Designing a nanobody against a bacterial clan AA aspartic protease

An arginine on a short helix marked the nanobody's site on this target, a bacterial clan AA aspartic protease. It offered a binder three kinds of chemistry: a positively charged tip, a hydrocarbon stem to rest against, and a backbone able to hydrogen bond. All structures and binding effects described here came from calculation, not experiment.

Target sequence: MITGVVRDDRQAIVHLMVRGPAGQEQEIEAIIDTGFDGWLSLPSSLVVRLGLVWHRRGRALLADGSESVFDIYEATVDWDGEMRRIPVDEVETVPLLGMSLLEGYELTVQVQPGGNVTIRAL

Starting nanobody: QVQLVESGGGLVQPGGSLRLSCAASGFTISDDDTTWVRQAPGKGPEWIAVIYDNGKIFRTDSTKGRFTISRDNAKNTLYLQMTSLKPEDTALYYCAKLVIDDNYRMYRGPGTQVTVSS

A model of the two together, with the target as the first chain:
Amino acid sequence: MITGVVRDDRQAIVHLMVRGPAGQEQEIEAIIDTGFDGWLSLPSSLVVRLGLVWHRRGRALLADGSESVFDIYEATVDWDGEMRRIPVDEVETVPLLGMSLLEGYELTVQVQPGGNVTIRAL
Amino acid sequence: QVQLVESGGGLVQPGGSLRLSCAASGFTISDDDTTWVRQAPGKGPEWIAVIYDNGKIFRTDSTKGRFTISRDNAKNTLYLQMTSLKPEDTALYYCAKLVIDDNYRMYRGPGTQVTVSS
Repeated sequence: MITGVVRDDRQAIVHLMVRGPAGQEQEIEAIIDTGFDGWLSLPSSLVVRLGLVWHRRGRALLADGSESVFDIYEATVDWDGEMRRIPVDEVETVPLLGMSLLEGYELTVQVQPGGNVTIRAL
Repeated sequence: QVQLVESGGGLVQPGGSLRLSCAASGFTISDDDTTWVRQAPGKGPEWIAVIYDNGKIFRTDSTKGRFTISRDNAKNTLYLQMTSLKPEDTALYYCAKLVIDDNYRMYRGPGTQVTVSS
């Protein structure tokens, strides 16, 4: 079971340990974003600090018909007591936790400042 | 204003050595995480080495220990010592300051070109 908290601005957060391939470690604060269908996004500064290895280029078709190109890396996270190798989208925002990492879990958020966040295996 | 300016690149023969310098201004280099990154034409960026603010160093395995990151706090300068250079090391090399606890920003310089050719 993973636990977190709702902040004063009503963002639901959890802390994750993220690991790089040469033994780099960083505990991050990730915002749970149910509108994000990937696993985890990290800004470039964290990707470089953790020495994450480039995996592939991702592409998305935007509403105006144009194509958005972004880089995808690989990281290892401590998820519910197990080390999991996941893709990481490089996005210049605070870290986001997506629905793909939550797959197979029940997310409960008490949406008020200081409210509980729980992520529990189904 | 945060500024980083690289120097020391150039044309070098295979097996040669170079020392790259990164002059920092607008911040104290020992207070922040700093790194060297390279980018070859047609490839994504590749980190080379990082020094954390606590002095811990990590280096990429891809250079097989041929590259060493260091800093001189009195000169506010970051270095990359490169030895046994190979044609595949040809790239634009830039240094960066990494911010991970507020706005998650990367401040980088314009880079210095390293070309390894016969």

Residues were numbered sequentially along each chain, not by an antibody scheme. At the start, all three binding loops met the target's Arg49. Asp33 of CDR1 formed a salt bridge with it, Tyr52 of CDR2 lay against it and hydrogen bonded to its backbone, and Leu98 and Ile100 of CDR3 touched it along with its helix neighbors. Other binder residues reached the target's flanking loops and a strand. Each trial was built on and compared with the best design so far, called the reference, which at first was the starting nanobody.

1. With tyrosine in place of Phe58 in CDR2 and histidine in place of Arg105 in CDR3, predicted binding was improved. The tyrosine covered the target's Ala22, Gly23 and Gln24, as phenylalanine had, and residue 105 only grazed the target's Ser45 in either form. The binder's framework Trp47 lost a hydrogen bond to the backbone of the target's Gly51. These contacts did not explain the gain, and neither swap could be credited alone. Both entered the reference.

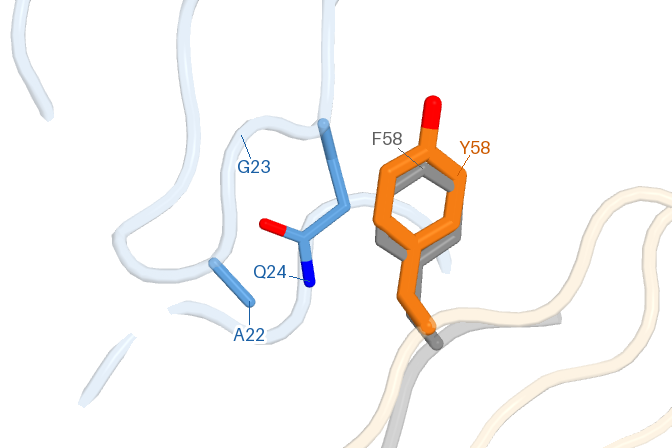
Tyrosine (orange) in place of the binder's Phe58 (gray), with the target's Ala22, Gly23 and Gln24 (blue). The close-ups each come from a single predicted structure, whose polar contacts are dashed; the text goes by what most predictions agree on, which may be fewer bonds.

2. This trial combined phenylalanine in place of Tyr58 with valine in place of Ile100, and the calculation strongly disfavored it. In the reference, Tyr58 covered the target's Ala22 to Gln24, while Ile100 rested on its Ser45, Leu46 and Arg49. The variant could not be placed reliably on the target, so there were no new contacts to inspect. Only a hydroxyl and a methyl group had been removed, and this trial could not separate their effects.

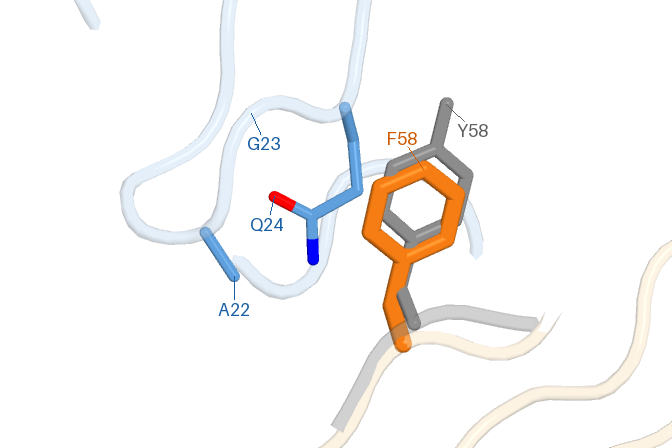
Phenylalanine in place of Tyr58, beside the target's Ala22, Gly23 and Gln24.

3. Methionine in place of Thr34, in CDR1, was expected to make a much weaker binder. Neither side chain held a steady contact with the target, so the interface offered no direct explanation. One possibility was that the longer, unbranched methionine disturbed the binder's own structure between Asp33 and Thr35, both of which met the target's helix.

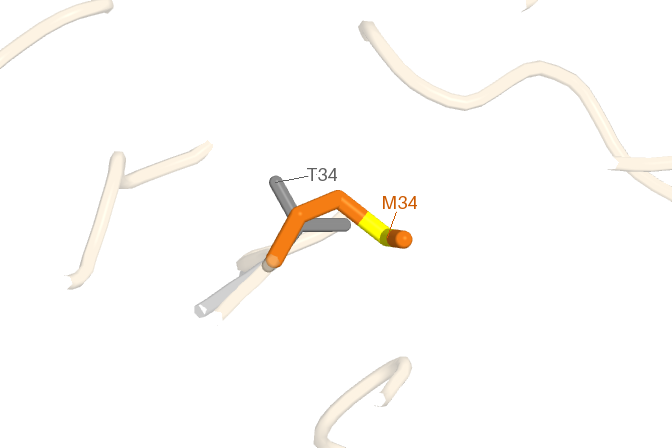
Methionine in place of Thr34, with no target residue near enough to draw.

4. Carrying only valine in place of Ile100, the nanobody was predicted to bind far more weakly. Valine still touched the target's Leu46 and Arg49 but no longer reached Ser45. The binder's Tyr104 gained a backbone hydrogen bond to that serine, which evidently did not compensate. Isoleucine's extra carbon probably completed a close fit against the helix, and its loss could have been enough to account for trial 2.

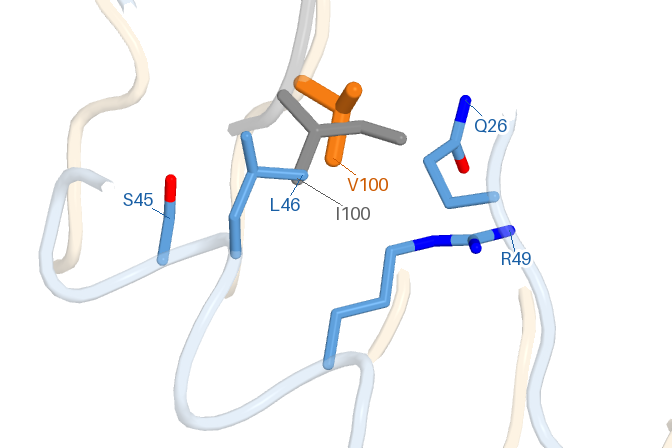
Valine in place of Ile100, with the target's Gln26, Ser45, Leu46 and Arg49.

5. Tyrosine in place of Val50, in CDR2, greatly reduced predicted binding. The valine had only brushed the target's Arg49, and the variant gave no dependable model of the complex. A light contact need not mean there is room to spare, and the large ring may have crowded the helix or the binder's own side chains.

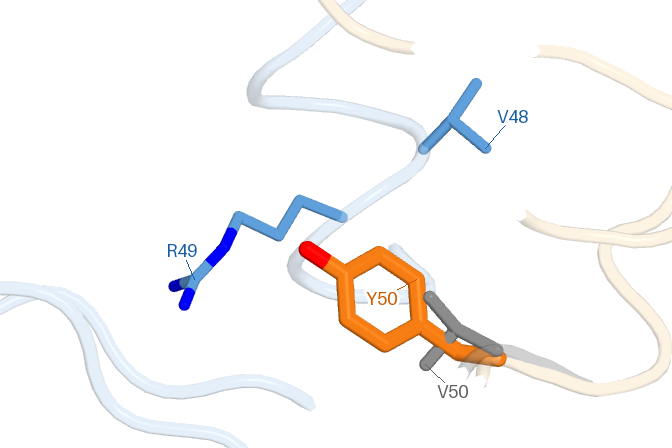
Tyrosine in place of Val50, laid onto the earlier design's pose near the target's Val48 and Arg49.

6. The calculation heavily disfavored methionine in place of Thr35, in CDR1. Threonine had sat against the target's Val48, whereas with methionine the binder's position became uncertain. Methionine would ordinarily suit a hydrophobic partner such as valine, so the likelier problem was its length in a space that a short side chain already filled.

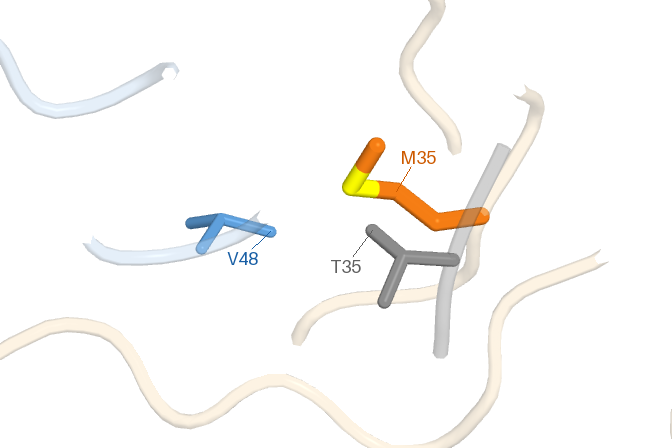
Methionine in place of Thr35, next to the target's Val48.

7. Serine in place of Tyr58 gave a design expected to be a far weaker binder. The tyrosine had spanned the target's Ala22, Gly23 and Gln24, and no trustworthy bound arrangement emerged without it. Glycine has no side chain, which leaves the backbone open to a flat ring. Serine kept a hydroxyl but offered no such surface, suggesting that the ring was what mattered.

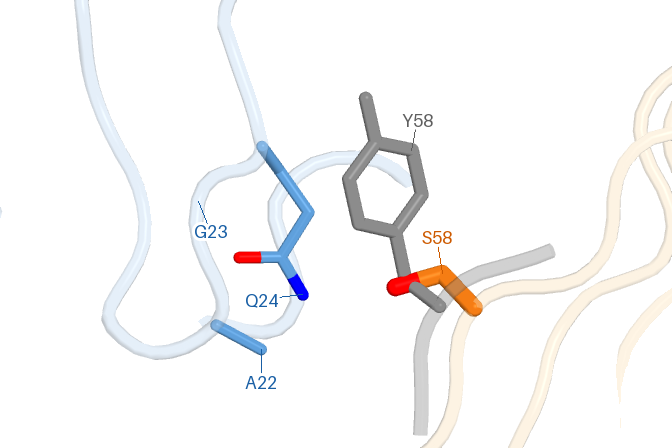
Serine in place of Tyr58, with the target's Ala22, Gly23 and Gln24.

8. With asparagine in place of Asp102, in CDR3, the nanobody was predicted to bind more tightly. Neither residue made a lasting contact with the target, so the reason was not visible at the interface. The swap removed a negative charge while nearly preserving shape, which might have eased long-range repulsion from a target with more acidic than basic residues. Asn102 was carried forward.

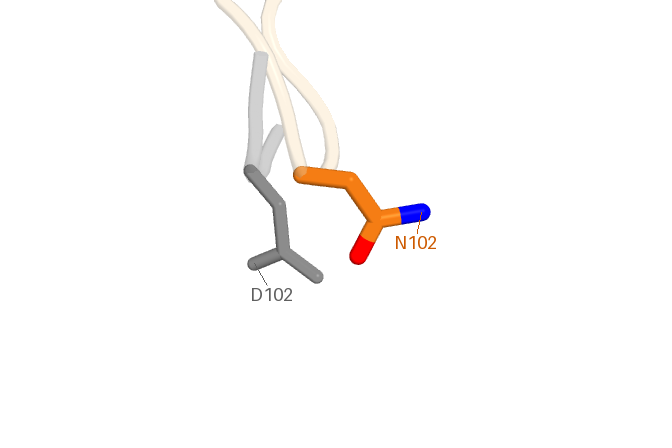
Asparagine in place of Asp102, with no target residue close enough to show.

9. Methionine in place of Thr34 was tried again, now alongside Asn102, and predicted binding was reduced. Position 34 again had no steady partner on the target, but the binder's framework Pro45 lost its contact with the target's Trp54. That distant change hinted at a shift in how the nanobody sat. The penalty was milder than in trial 3, though threonine was preferred in both backgrounds.

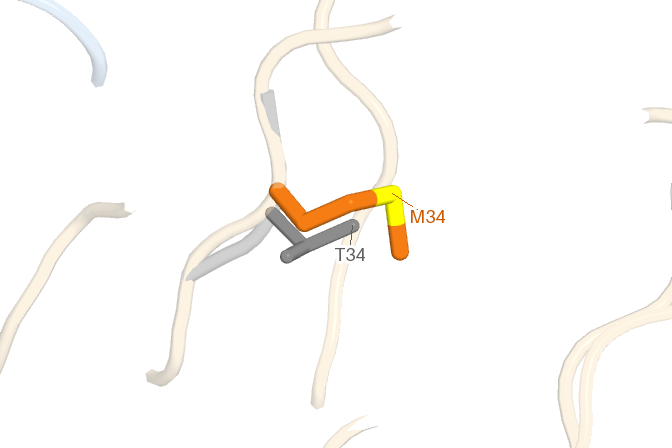
Methionine in place of Thr34, with no target residue within drawing distance.

10. Lysine in place of Leu98, in CDR3, was sharply disfavored by the calculation. Leucine had nestled among the target's Ser45, Val48 and Arg49, and the lysine variant could not be positioned with confidence. The swap probably carried two costs: it gave up a branched hydrophobic contact with the helix, and it brought a positive charge toward the arginine.

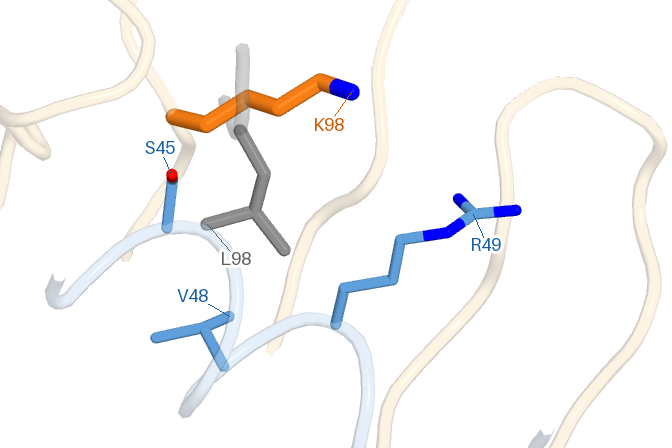
Lysine in place of Leu98, beside the target's Ser45, Val48 and Arg49.

11. With alanine in place of Tyr58, predicted binding fell steeply. No reliable complex was obtained to compare with the tyrosine's contacts on the target's Ala22, Gly23 and Gln24. A small nonpolar residue had now fared as poorly as a small polar one, which pointed to lost contact area more than to polarity.

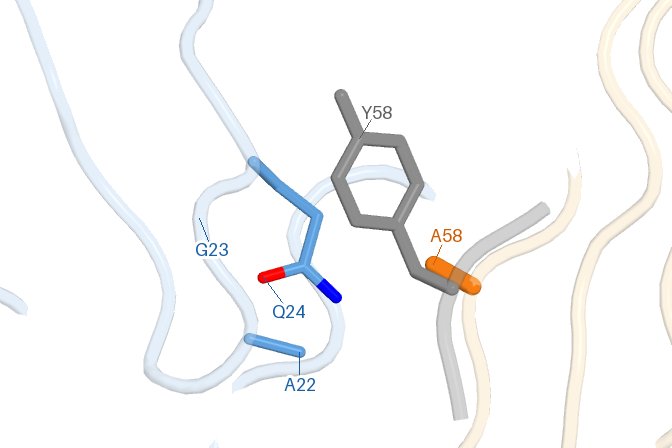
Alanine in place of Tyr58, near the target's Ala22, Gly23 and Gln24.

12. The calculation favored lysine in place of Asp101, in CDR3. Neither the aspartate nor the lysine touched the target consistently, so contacts did not account for the result. As in trial 8, the loop became less negative, which fitted the idea of a general attraction to an acidic target, although an effect on loop shape was also possible. Lys101 joined the reference.

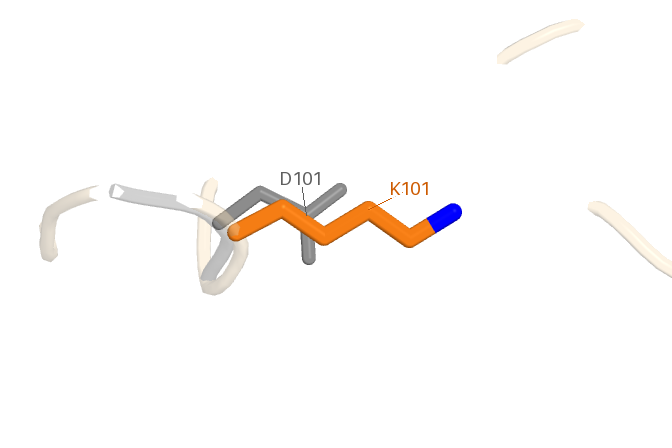
Lysine in place of Asp101, with no target residue near enough to appear.

13. Tryptophan in place of Tyr52, in CDR2, left predicted binding essentially unchanged. Like tyrosine, it lay against the target's Arg49 and hydrogen bonded to that residue's backbone, and it also reached the target's Gln24. Either aromatic side chain seemed able to serve the arginine, and the added contact brought no clear benefit. The reference kept Tyr52.

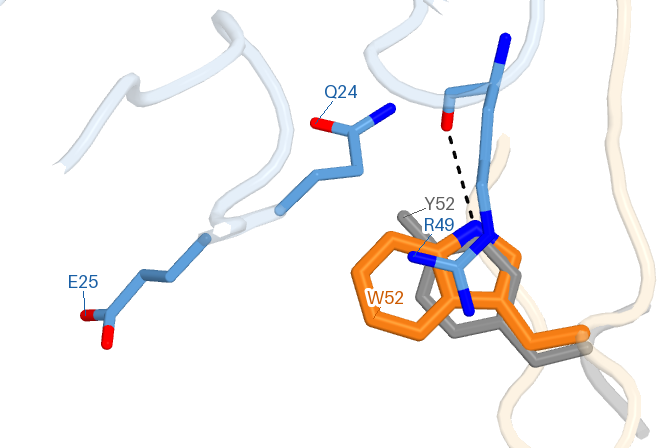
Tryptophan in place of Tyr52, with the target's Gln24, Glu25 and Arg49.

14. A design with arginine in place of Tyr52 and glycine in place of Leu98 was predicted to bind much more weakly. Both original residues had pressed against the target's Arg49, with leucine also covering its Ser45 and Val48, and the variant had no well-defined placement. Charge repulsion at position 52 and a cavity at position 98 were both plausible, but their shares of the loss could not be told apart.

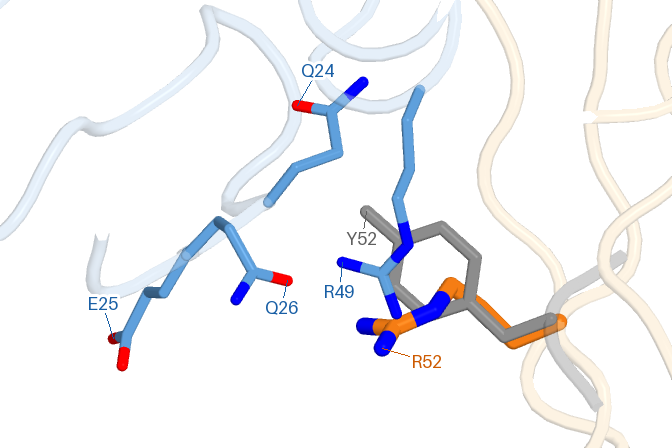
Arginine in place of Tyr52, laid onto the earlier design's pose beside the target's Gln24, Glu25, Gln26 and Arg49.

15. Phenylalanine in place of Ile100 markedly reduced predicted binding. The ring touched the same target residues as isoleucine, namely Ser45, Leu46 and Arg49, so the partners alone did not explain the drop. Taken with valine in trial 4, the result suggested a position sensitive to size and shape, where being hydrophobic was not enough.

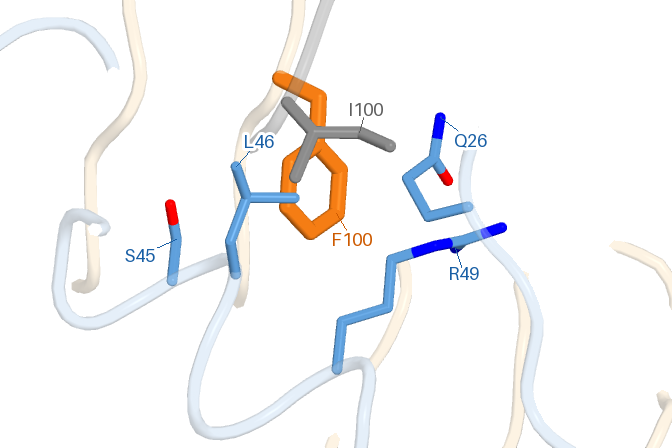
Phenylalanine in place of Ile100, near the target's Gln26, Ser45, Leu46 and Arg49.

16. Arginine in place of Tyr52 and glutamine in place of Arg59, both in CDR2, were together expected to give a much weaker binder. Arg52 still touched the target's Arg49, but it set like charges close together and lacked tyrosine's hydrogen bond to the backbone. The binder's Asp33 no longer fitted snugly against Arg49, and its Tyr58 lost contact with the target's Ala22 and Gly23. Residue 59 only skimmed Ala22 before and after. Repulsion at position 52 was therefore the more likely cause, though that swap was never tested alone.

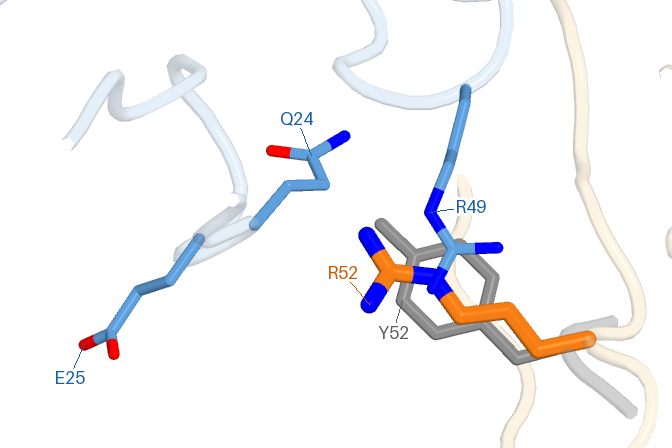
Arginine in place of Tyr52, with the target's Gln24, Glu25 and Arg49.

17. Isoleucine in place of Tyr58 was strongly disfavored by the calculation. It reached the target's Gln24 but left Ala22 and Gly23 uncovered, and the binder's Asp33 again lost its close fit against the target's Arg49. Together with the serine and alanine results, this implied that the patch called for the broad, flat face shared by tyrosine and phenylalanine, which a branched side chain could not supply.

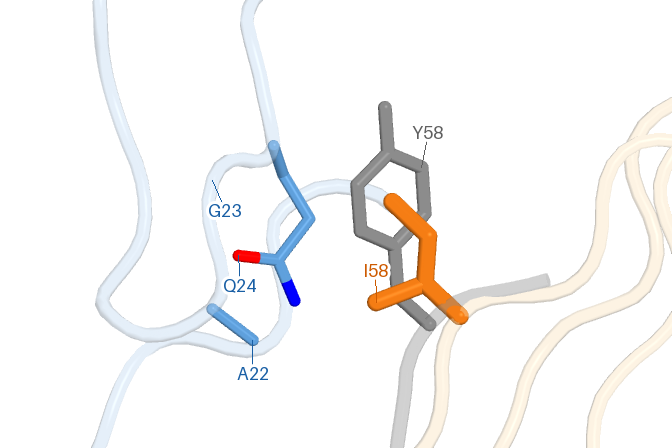
Isoleucine in place of Tyr58, beside the target's Ala22, Gly23 and Gln24.

The best design overall was the reference established in trial 12. It carried tyrosine in place of Phe58, lysine in place of Asp101, asparagine in place of Asp102 and histidine in place of Arg105. It was predicted to bind far more tightly than the starting nanobody, and its interface was modelled with confidence.

Final nanobody: QVQLVESGGGLVQPGGSLRLSCAASGFTISDDDTTWVRQAPGKGPEWIAVIYDNGKIYRTDSTKGRFTISRDNAKNTLYLQMTSLKPEDTALYYCAKLVIKNNYHMYRGPGTQVTVSS

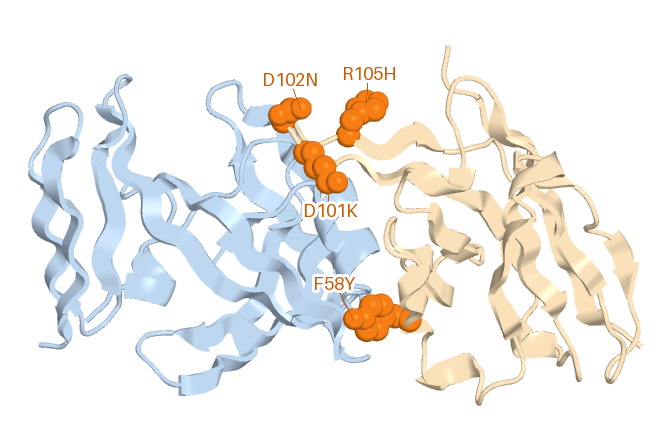
The whole final complex, with the target in pale blue, the binder in pale orange and the side chains that differ from the start as orange spheres.

The predictions favored a binder that enclosed the target's Arg49 and fitted its helix closely. That meant a salt bridge from Asp33, tyrosine or tryptophan at binder position 52, leucine at 98 and isoleucine at 100, with a compact threonine at 35 against the target's Val48. They also favored an aromatic ring at binder position 58 over the target's Ala22 to Gln24. The remaining contacts came from residues that were never varied: a backbone hydrogen bond from Val99 to the target's Ser45, Tyr104 on its hydrophobic patch of Pro43, Leu46, Val94 and Pro95, Met106 along the helix, and the framework's Pro45 and Trp47 on nearby target loops.

The calculations argued against positive charge beside the target's Arg49, extra bulk at binder positions 34, 35 and 50, a smaller or larger residue at 100, and loss of the ring at 58. They favored keeping that core intact while removing negative charge from CDR3 positions 101 and 102, which lay outside the steady contacts.